# A nanobody against AF_1724

The starting nanobody sits against a largely helical face of AF_1724, an uncharacterized protein from Archaeoglobus fulgidus, using all three CDR loops and part of its framework. Every structure here, and every gain, loss or lack of change, comes from computation rather than measurement.

Target: MEEKFRNCILGLAVGDALGMPVEGLSIENIRQLYGEVRDFLPSPYGDLNAGEWTDDTEQMVVLAESILETVYFDPENFAERLKRWFLETNSRRIGPSSTKAISNLMRGVHWTRAGVFSDTCGAAMRVAPIGLVYHFSLNLVERYAEISARVTHTGTAAIGGAVAVAVAIACNVLDFSDEEMLEEVLRRVEAYDNLLAEKIRYANEISDRDVEYAVEKLGNSISSLDVVPMAFYSYFAGKDFEESLIKAVNAGGDADSIAAICGAIKGAKGFAIPERWLEGLKDREFLEELATKLYELHMRIVKLT

Starting nanobody, numbered sequentially along the chain: QVQLQESGGGLVQAGGSLRLSCAASGSIFEIDAMGWYRQAPGKEREFVAAITSGGDTYYADSVKGRFTISRDNAKNTVYLQMNSLKPEDTAVYYCAAMYIEGYRYTEYWGQGTQVTVSS

In silico complex, binder last:
Amino acid sequence: MEEKFRNCILGLAVGDALGMPVEGLSIENIRQLYGEVRDFLPSPYGDLNAGEWTDDTEQMVVLAESILETVYFDPENFAERLKRWFLETNSRRIGPSSTKAISNLMRGVHWTRAGVFSDTCGAAMRVAPIGLVYHFSLNLVERYAEISARVTHTGTAAIGGAVAVAVAIACNVLDFSDEEMLEEVLRRVEAYDNLLAEKIRYANEISDRDVEYAVEKLGNSISSLDVVPMAFYSYFAGKDFEESLIKAVNAGGDADSIAAICGAIKGAKGFAIPERWLEGLKDREFLEELATKLYELHMRIVKLT
Amino acid sequence: QVQLQESGGGLVQAGGSLRLSCAASGSIFEIDAMGWYRQAPGKEREFVAAITSGGDTYYADSVKGRFTISRDNAKNTVYLQMNSLKPEDTAVYYCAAMYIEGYRYTEYWGQGTQVTVSS
């Protein structure tokens, strides 16, 4: 179980760092510039070195630290930590909906009203700690994922995307088959956004098709309607962690979020992360320690309930 | 467009105090946060303290309890009261203002003021 927590957290960061250099590029642009991305690259904009991650991983850490402080999910604590993070971070790859929601929070708008009506994937990309810590109750995972999303996003696909990712992670920690996990995800997501549920189902159905076909059918924009289905496609299409992440990154578009989510879900299943990626990852020891703390928190909660 | 003017830096002995000021001028009235950042030679810029337009204050752990940020809205000025200064507080201190217009944010930076804490 602890290894699944570690590989989920590390897998998210690896996916983020792999996708970072090709964010916003088409499949054709990636092919022309790099052929196929298989390893960490520096940012073409000079803002990040190879193996450095972005707001996906940073916001996941913010959520994890919030839960470590409060034991159960507290949206007021999370909102407070998001404001602090925004002020402290050197990252300039902050999603537009998160930026606006945090502006509302900084102006004194309560977290119940600060969220933006948007379907961007910022809520889904950070939700992994909820799926890990609370995996003993899928209903609790769903509720906390929804509330965590609402702090910044009120769009139905954004909320449904956070639920989908958190539930998938929880199911994988519980050793569900891919079929059992998908059934739980779809059953819950359809209550939030029917189109998202259908695209996640289709992502599984086309898992034998290549990445170019999947991007054509599912999309690769920053929308949860694209990112989350593409992350599920990549999860199903790869036979191991490496193959899934290579497919996710080379999808282009919001590649860092597609690969971060795919890496979290694949890591939660217990797939081994290639050592070469772990050796190149910024702050690997910090992320491993974070995963251990989340595991210890889970064990503490289960012992008390 | 916002311009930031810092003042109050200087040389002080360890244990001493300084007060930094940052006056904002220009055409923008909806600044989301103002704060202080510092950079020592050969190191990355680090967060020191910030105050939001909603009135919340934030401090880096290294300065909490020693530094106090405050704001005078009538003068569009932010202050950093620095007490119990240590040699490791030696840096160039930059004022920053953060403004969010729609879904994009803009950072405005002052020129910096040197703070040197002698042992």

The binder's Phe47, Ala50 and Tyr58 gather around target Leu87, while CDR2 hydrogen-bonds to the backbone of target Met106. CDR3 covers target Phe86 and the helix from Pro96 to Ser103. Acidic binder residues pair with target Lys83, Arg84, Arg92 and Arg107.

## CDR3 and the helix beneath it

The first step mutates arginine 104 to threonine, and the predicted change in binding is an increase. Neither side chain makes lasting contact with the target, so the effect may be indirect: the backbone of binder Ile100 gains a hydrogen bond to target Arg107. This variant becomes the parent sequence.

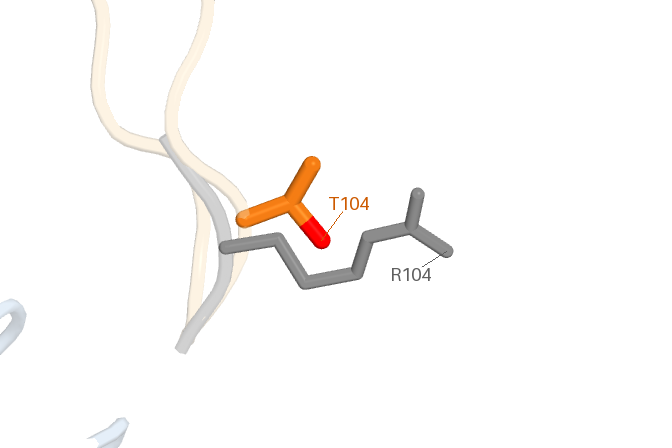
Arginine 104 to threonine, with the old side chain gray and the new orange; target residues, blue in close-ups, are too distant to appear. These views use one predicted model apiece and draw its polar contacts as dashes; the description keeps to bonds found in a majority of the models.

The next step combines framework lysine 64 to glutamate, isoleucine 100 to threonine and threonine 104 back to arginine. The variant is predicted to bind far less strongly than the parent sequence. It has no reliable placement on the target, so contacts cannot explain the loss, and it is dropped.

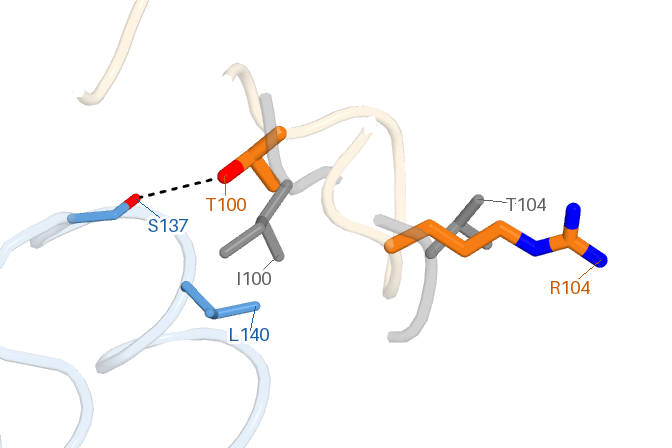
Isoleucine 100 to threonine and threonine 104 to arginine, with the old binder laid onto the new pose, near target Ser137 and Leu140.

I read the next pair, isoleucine 100 to threonine and glutamate 101 to aspartate, as a slight predicted gain. The smaller Thr100 gives up target Phe86 and Thr99 but keeps Ser103 and the bond to Arg107. Binder Tyr105 now reaches target Thr99, perhaps compensating, while position 101 stays off the interface. Both mutations are kept.

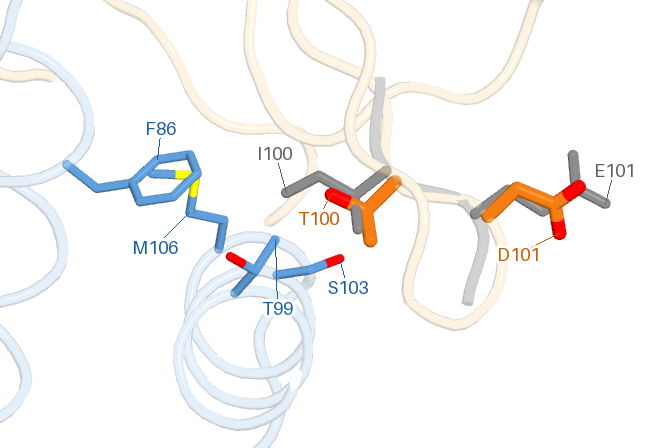
Isoleucine 100 to threonine and glutamate 101 to aspartate, with target Phe86, Thr99, Ser103 and Met106.

For threonine 100 to glutamate with tyrosine 103 to glutamine, the computed outlook is negative. Glu100 adds a salt bridge to target Lys100, but Gln103 loses the ring's packing against target Pro96, Ser97 and Lys100. An ion pair probably repays little of that lost surface. Neither mutation is kept.

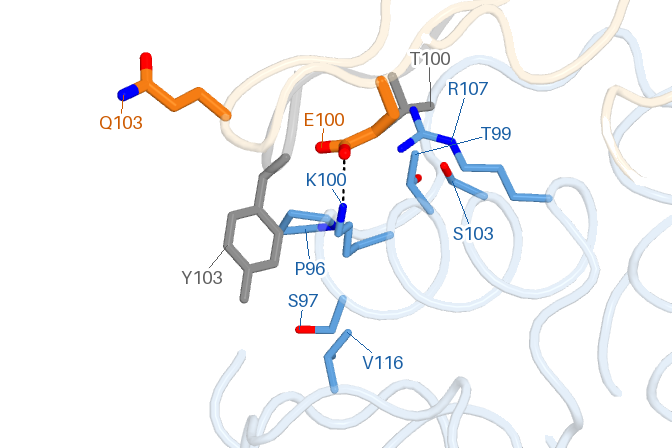
Threonine 100 to glutamate and tyrosine 103 to glutamine, with target Pro96, Ser97, Lys100 and Ser103.

## Around target Leu87 and Met106

With alanine 33 to valine in CDR1 and aspartate 101 back to glutamate, predicted binding increases slightly. Alanine only grazes target Leu87 and Met106, whereas valine's extra methyl groups rest against both. Position 101 remains uninvolved, and framework Glu44 gains a hydrogen bond to target Asn90. Both mutations enter the parent sequence.

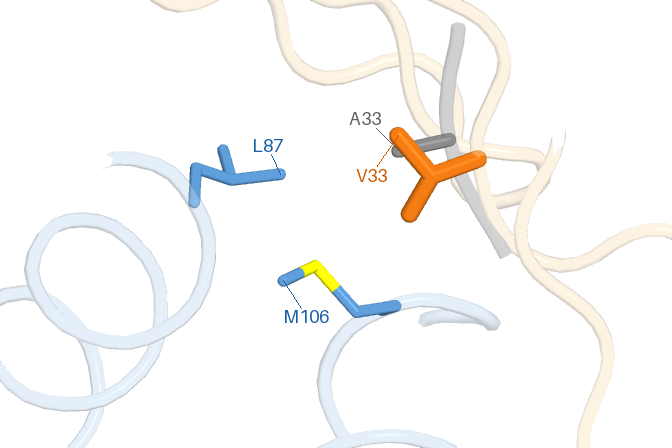
Alanine 33 to valine, with target Leu87 and Met106.

The variant carrying valine 33 to alanine, methionine 98 to phenylalanine in CDR3 and threonine 100 to serine is expected to bind less strongly. Phe98 meets target Leu87 more fully than methionine does, but Ala33 withdraws from Leu87 and Met106. Ser100, lacking threonine's methyl, stops packing against target Lys100 and Ser103. The losses may together outweigh the new contacts, and the parent sequence stands.

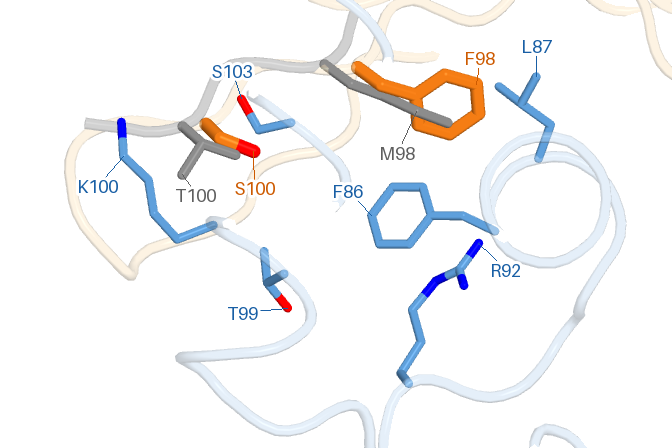
Threonine 100 to serine and methionine 98 to phenylalanine, with target Phe86, Leu87, Lys100 and Ser103.

## CDR2 and CDR3 across the site

Next come threonine 52 to phenylalanine, tyrosine 58 to aspartate, threonine 100 to glutamine and tyrosine 103 to valine. As I see it, this is a large predicted loss. Phe52 adds packing but cannot hydrogen-bond to the target's Met106 backbone. Asp58 pairs with target Arg84, at the cost of hydrogen bonds to Glu80 and Lys83 and contact with Leu87. Gln100 loses the backbone bond to target Arg107, and Val103 leaves the Pro96 patch. The damage cannot be apportioned, and all are discarded.

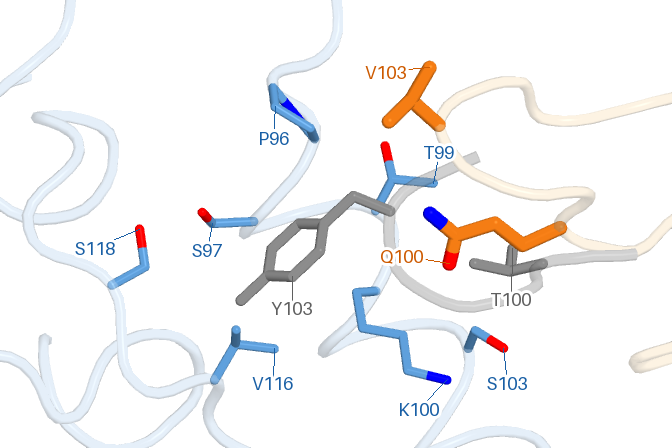
Threonine 100 to glutamine and tyrosine 103 to valine, with target Pro96, Thr99, Lys100 and Ser103.

Another step takes serine 53 to aspartate, aspartate 56 to tryptophan, methionine 98 to tyrosine, glycine 102 to threonine and glutamate 107 to tryptophan. Its modelled outlook is strongly negative. The tryptophans find new packing but remove salt bridges to target Lys83 and Arg92, and the binder shifts. Although Asp53 pairs with target Arg107 and Tyr98 reaches target Thr99, binder Asp32 lets go of Ser103, and Val33 of Leu87. Added bulk and lost charge pairs plausibly unseat the binder; nothing is kept.

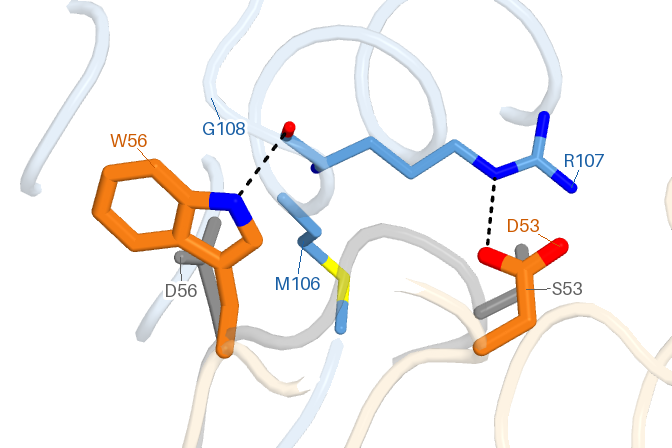
Aspartate 56 to tryptophan and serine 53 to aspartate, with the old binder laid onto the new pose, near target Met106, Arg107 and Gly108.

## CDR1 and its neighbours

Within CDR1, serine 27 to phenylalanine, phenylalanine 29 to serine, glutamate 30 to aspartate, isoleucine 31 to serine and valine 33 to alanine give a slight increase in computed binding. Positions 27 and 29 stay off the target, and Ser31 only brushes its Arg107. The shorter Asp30 keeps a backbone bond to that arginine but loses the salt bridge, and Thr100 loses its bond there. As position 33 shrinks, binder Asp32 and Met98 settle against target Met106 and Leu87, respectively. These mixed changes do not clearly explain the gain, but the set carries forward.

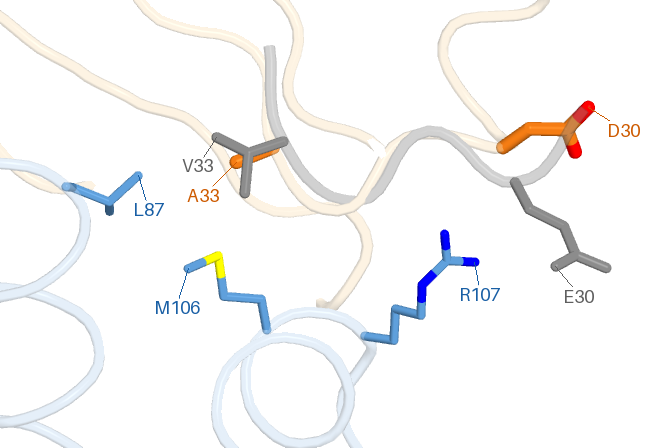
Valine 33 to alanine and glutamate 30 to aspartate, with target Leu87, Met106 and Arg107.

With phenylalanine 27 to tyrosine, glycine 35 to alanine and tyrosine 105 to tryptophan, the variant is predicted to bind more weakly than the parent sequence. Positions 27 and 35 do not engage the target. The larger Trp105 keeps target Phe86 but trades Thr99 for Met106, while binder Met98 comes off target Leu87 and Tyr58 loses packing against target Glu80. The set is dropped.

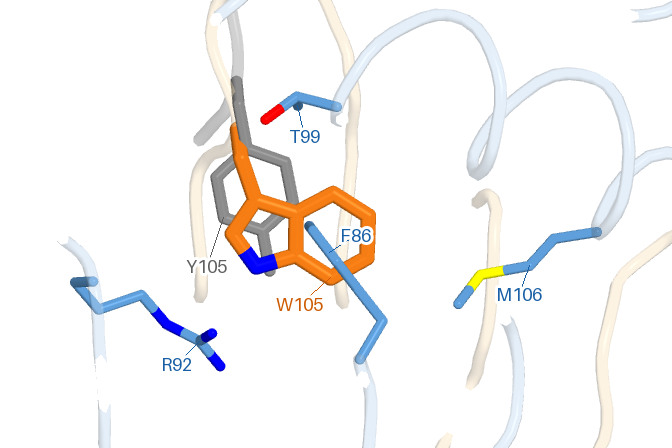
Tyrosine 105 to tryptophan, with target Phe86, Arg92, Thr99 and Met106.

Phenylalanine 27 to tyrosine and glycine 35 to alanine, now with methionine 98 to isoleucine, amount in my reading to a predicted loss. Branched Ile98 only skims target Leu87, where methionine packs, and Tyr58 again loosens against target Glu80. The shared mutations are suspects, though neither is isolated. The parent sequence stays.

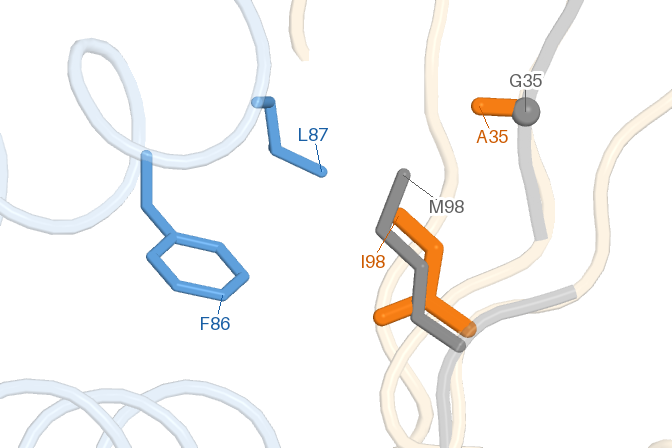
Methionine 98 to isoleucine and glycine 35 to alanine, with target Phe86 and Leu87.

For alanine 33 to valine alone, the predicted outlook is about neutral. Valine again meets target Leu87 and Met106, but binder Met98 and Asp32 lose their packing against those same residues. These look like alternative ways to cover one patch, and alanine stays.

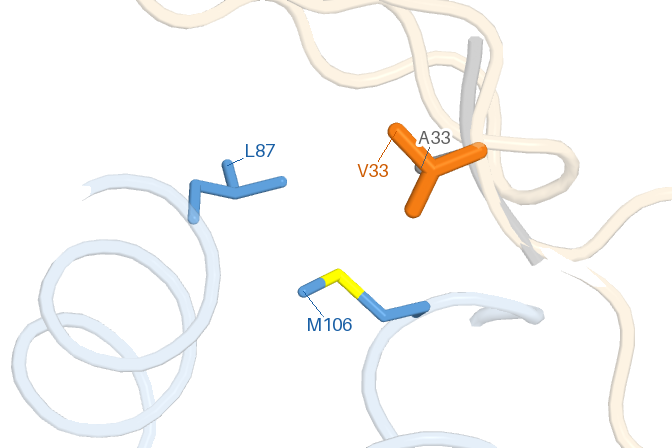
Alanine 33 to valine, beside target Leu87 and Met106.

Phenylalanine 27 to tyrosine with serine 29 to aspartate brings essentially no change in computed binding. Neither position holds the target before or after, and neither mutation is kept. Since Tyr27 is tolerated here, Ala35 seems the likelier shared liability in the earlier combinations.

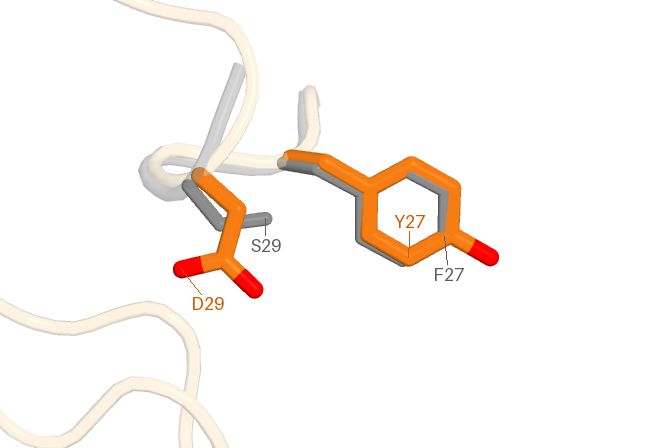
Serine 29 to aspartate and phenylalanine 27 to tyrosine, with no target residue near enough to draw.

## The CDR3 base and target Arg92

Mutating binder glutamate 107 to glutamine gives a variant expected to bind about as strongly as the parent sequence. The neutral amide loses the salt bridge to target Arg92, and some packing loosens elsewhere. That ion pair may contribute little, perhaps because water competes for it. Glutamate stays.

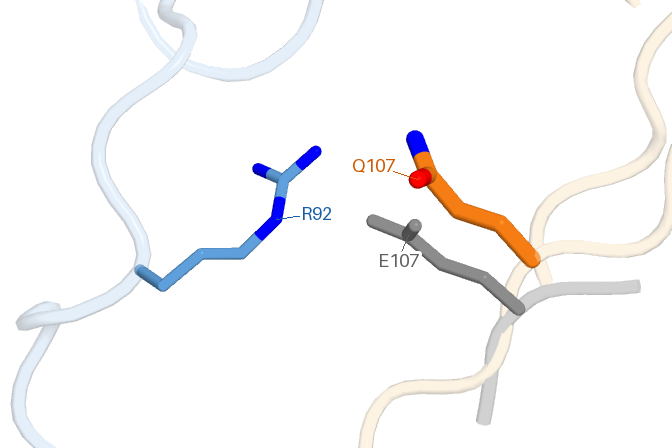
Glutamate 107 to glutamine, with target Arg92.

## The whole interface

The best design comes from the step that remodels CDR1, and is predicted to bind far better than the start, with a confidently modelled interface. Its new residues are Phe27, Ser29, Asp30, Ser31, Thr100 and Thr104.

Final sequence: QVQLQESGGGLVQAGGSLRLSCAASGFISDSDAMGWYRQAPGKEREFVAAITSGGDTYYADSVKGRFTISRDNAKNTVYLQMNSLKPEDTAVYYCAAMYTEGYTYTEYWGQGTQVTVSS

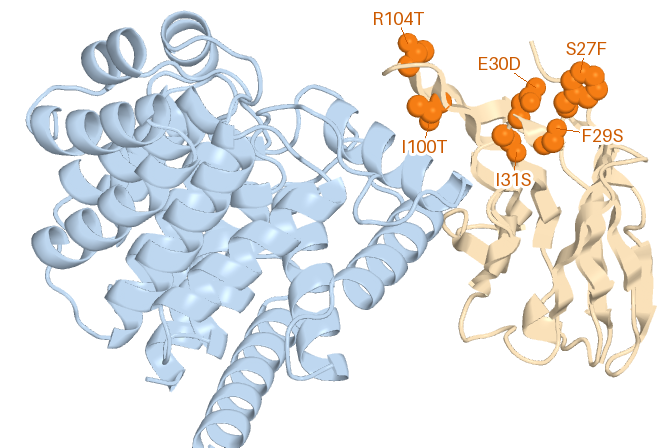
The final complex, with the target pale blue, the binder pale orange and side chains that differ from the start as orange spheres.

The predictions favor a binder that surrounds target Leu87 with nonpolar surface, here from Phe47, Ala50, Tyr58 and a flexible Met98, with either alanine or valine at 33. The favored designs also keep polar anchors: Thr52 and Gly54 on the target's Met106 backbone, Tyr58 on its Glu80 and Lys83, and the acidic Asp32 and Asp56 facing its Arg107 and Lys83. In CDR3 they have compact threonines at 100 and 104, and tyrosines at 103 and 105 over target Pro96 and Phe86; the charge at binder 107 appears dispensable.

The cautions rest on combined mutations, but the predictions argue against removing the rings at 58 and 103, enlarging Gly35 or Tyr105, and replacing CDR2's small polar anchors with bulky aromatics.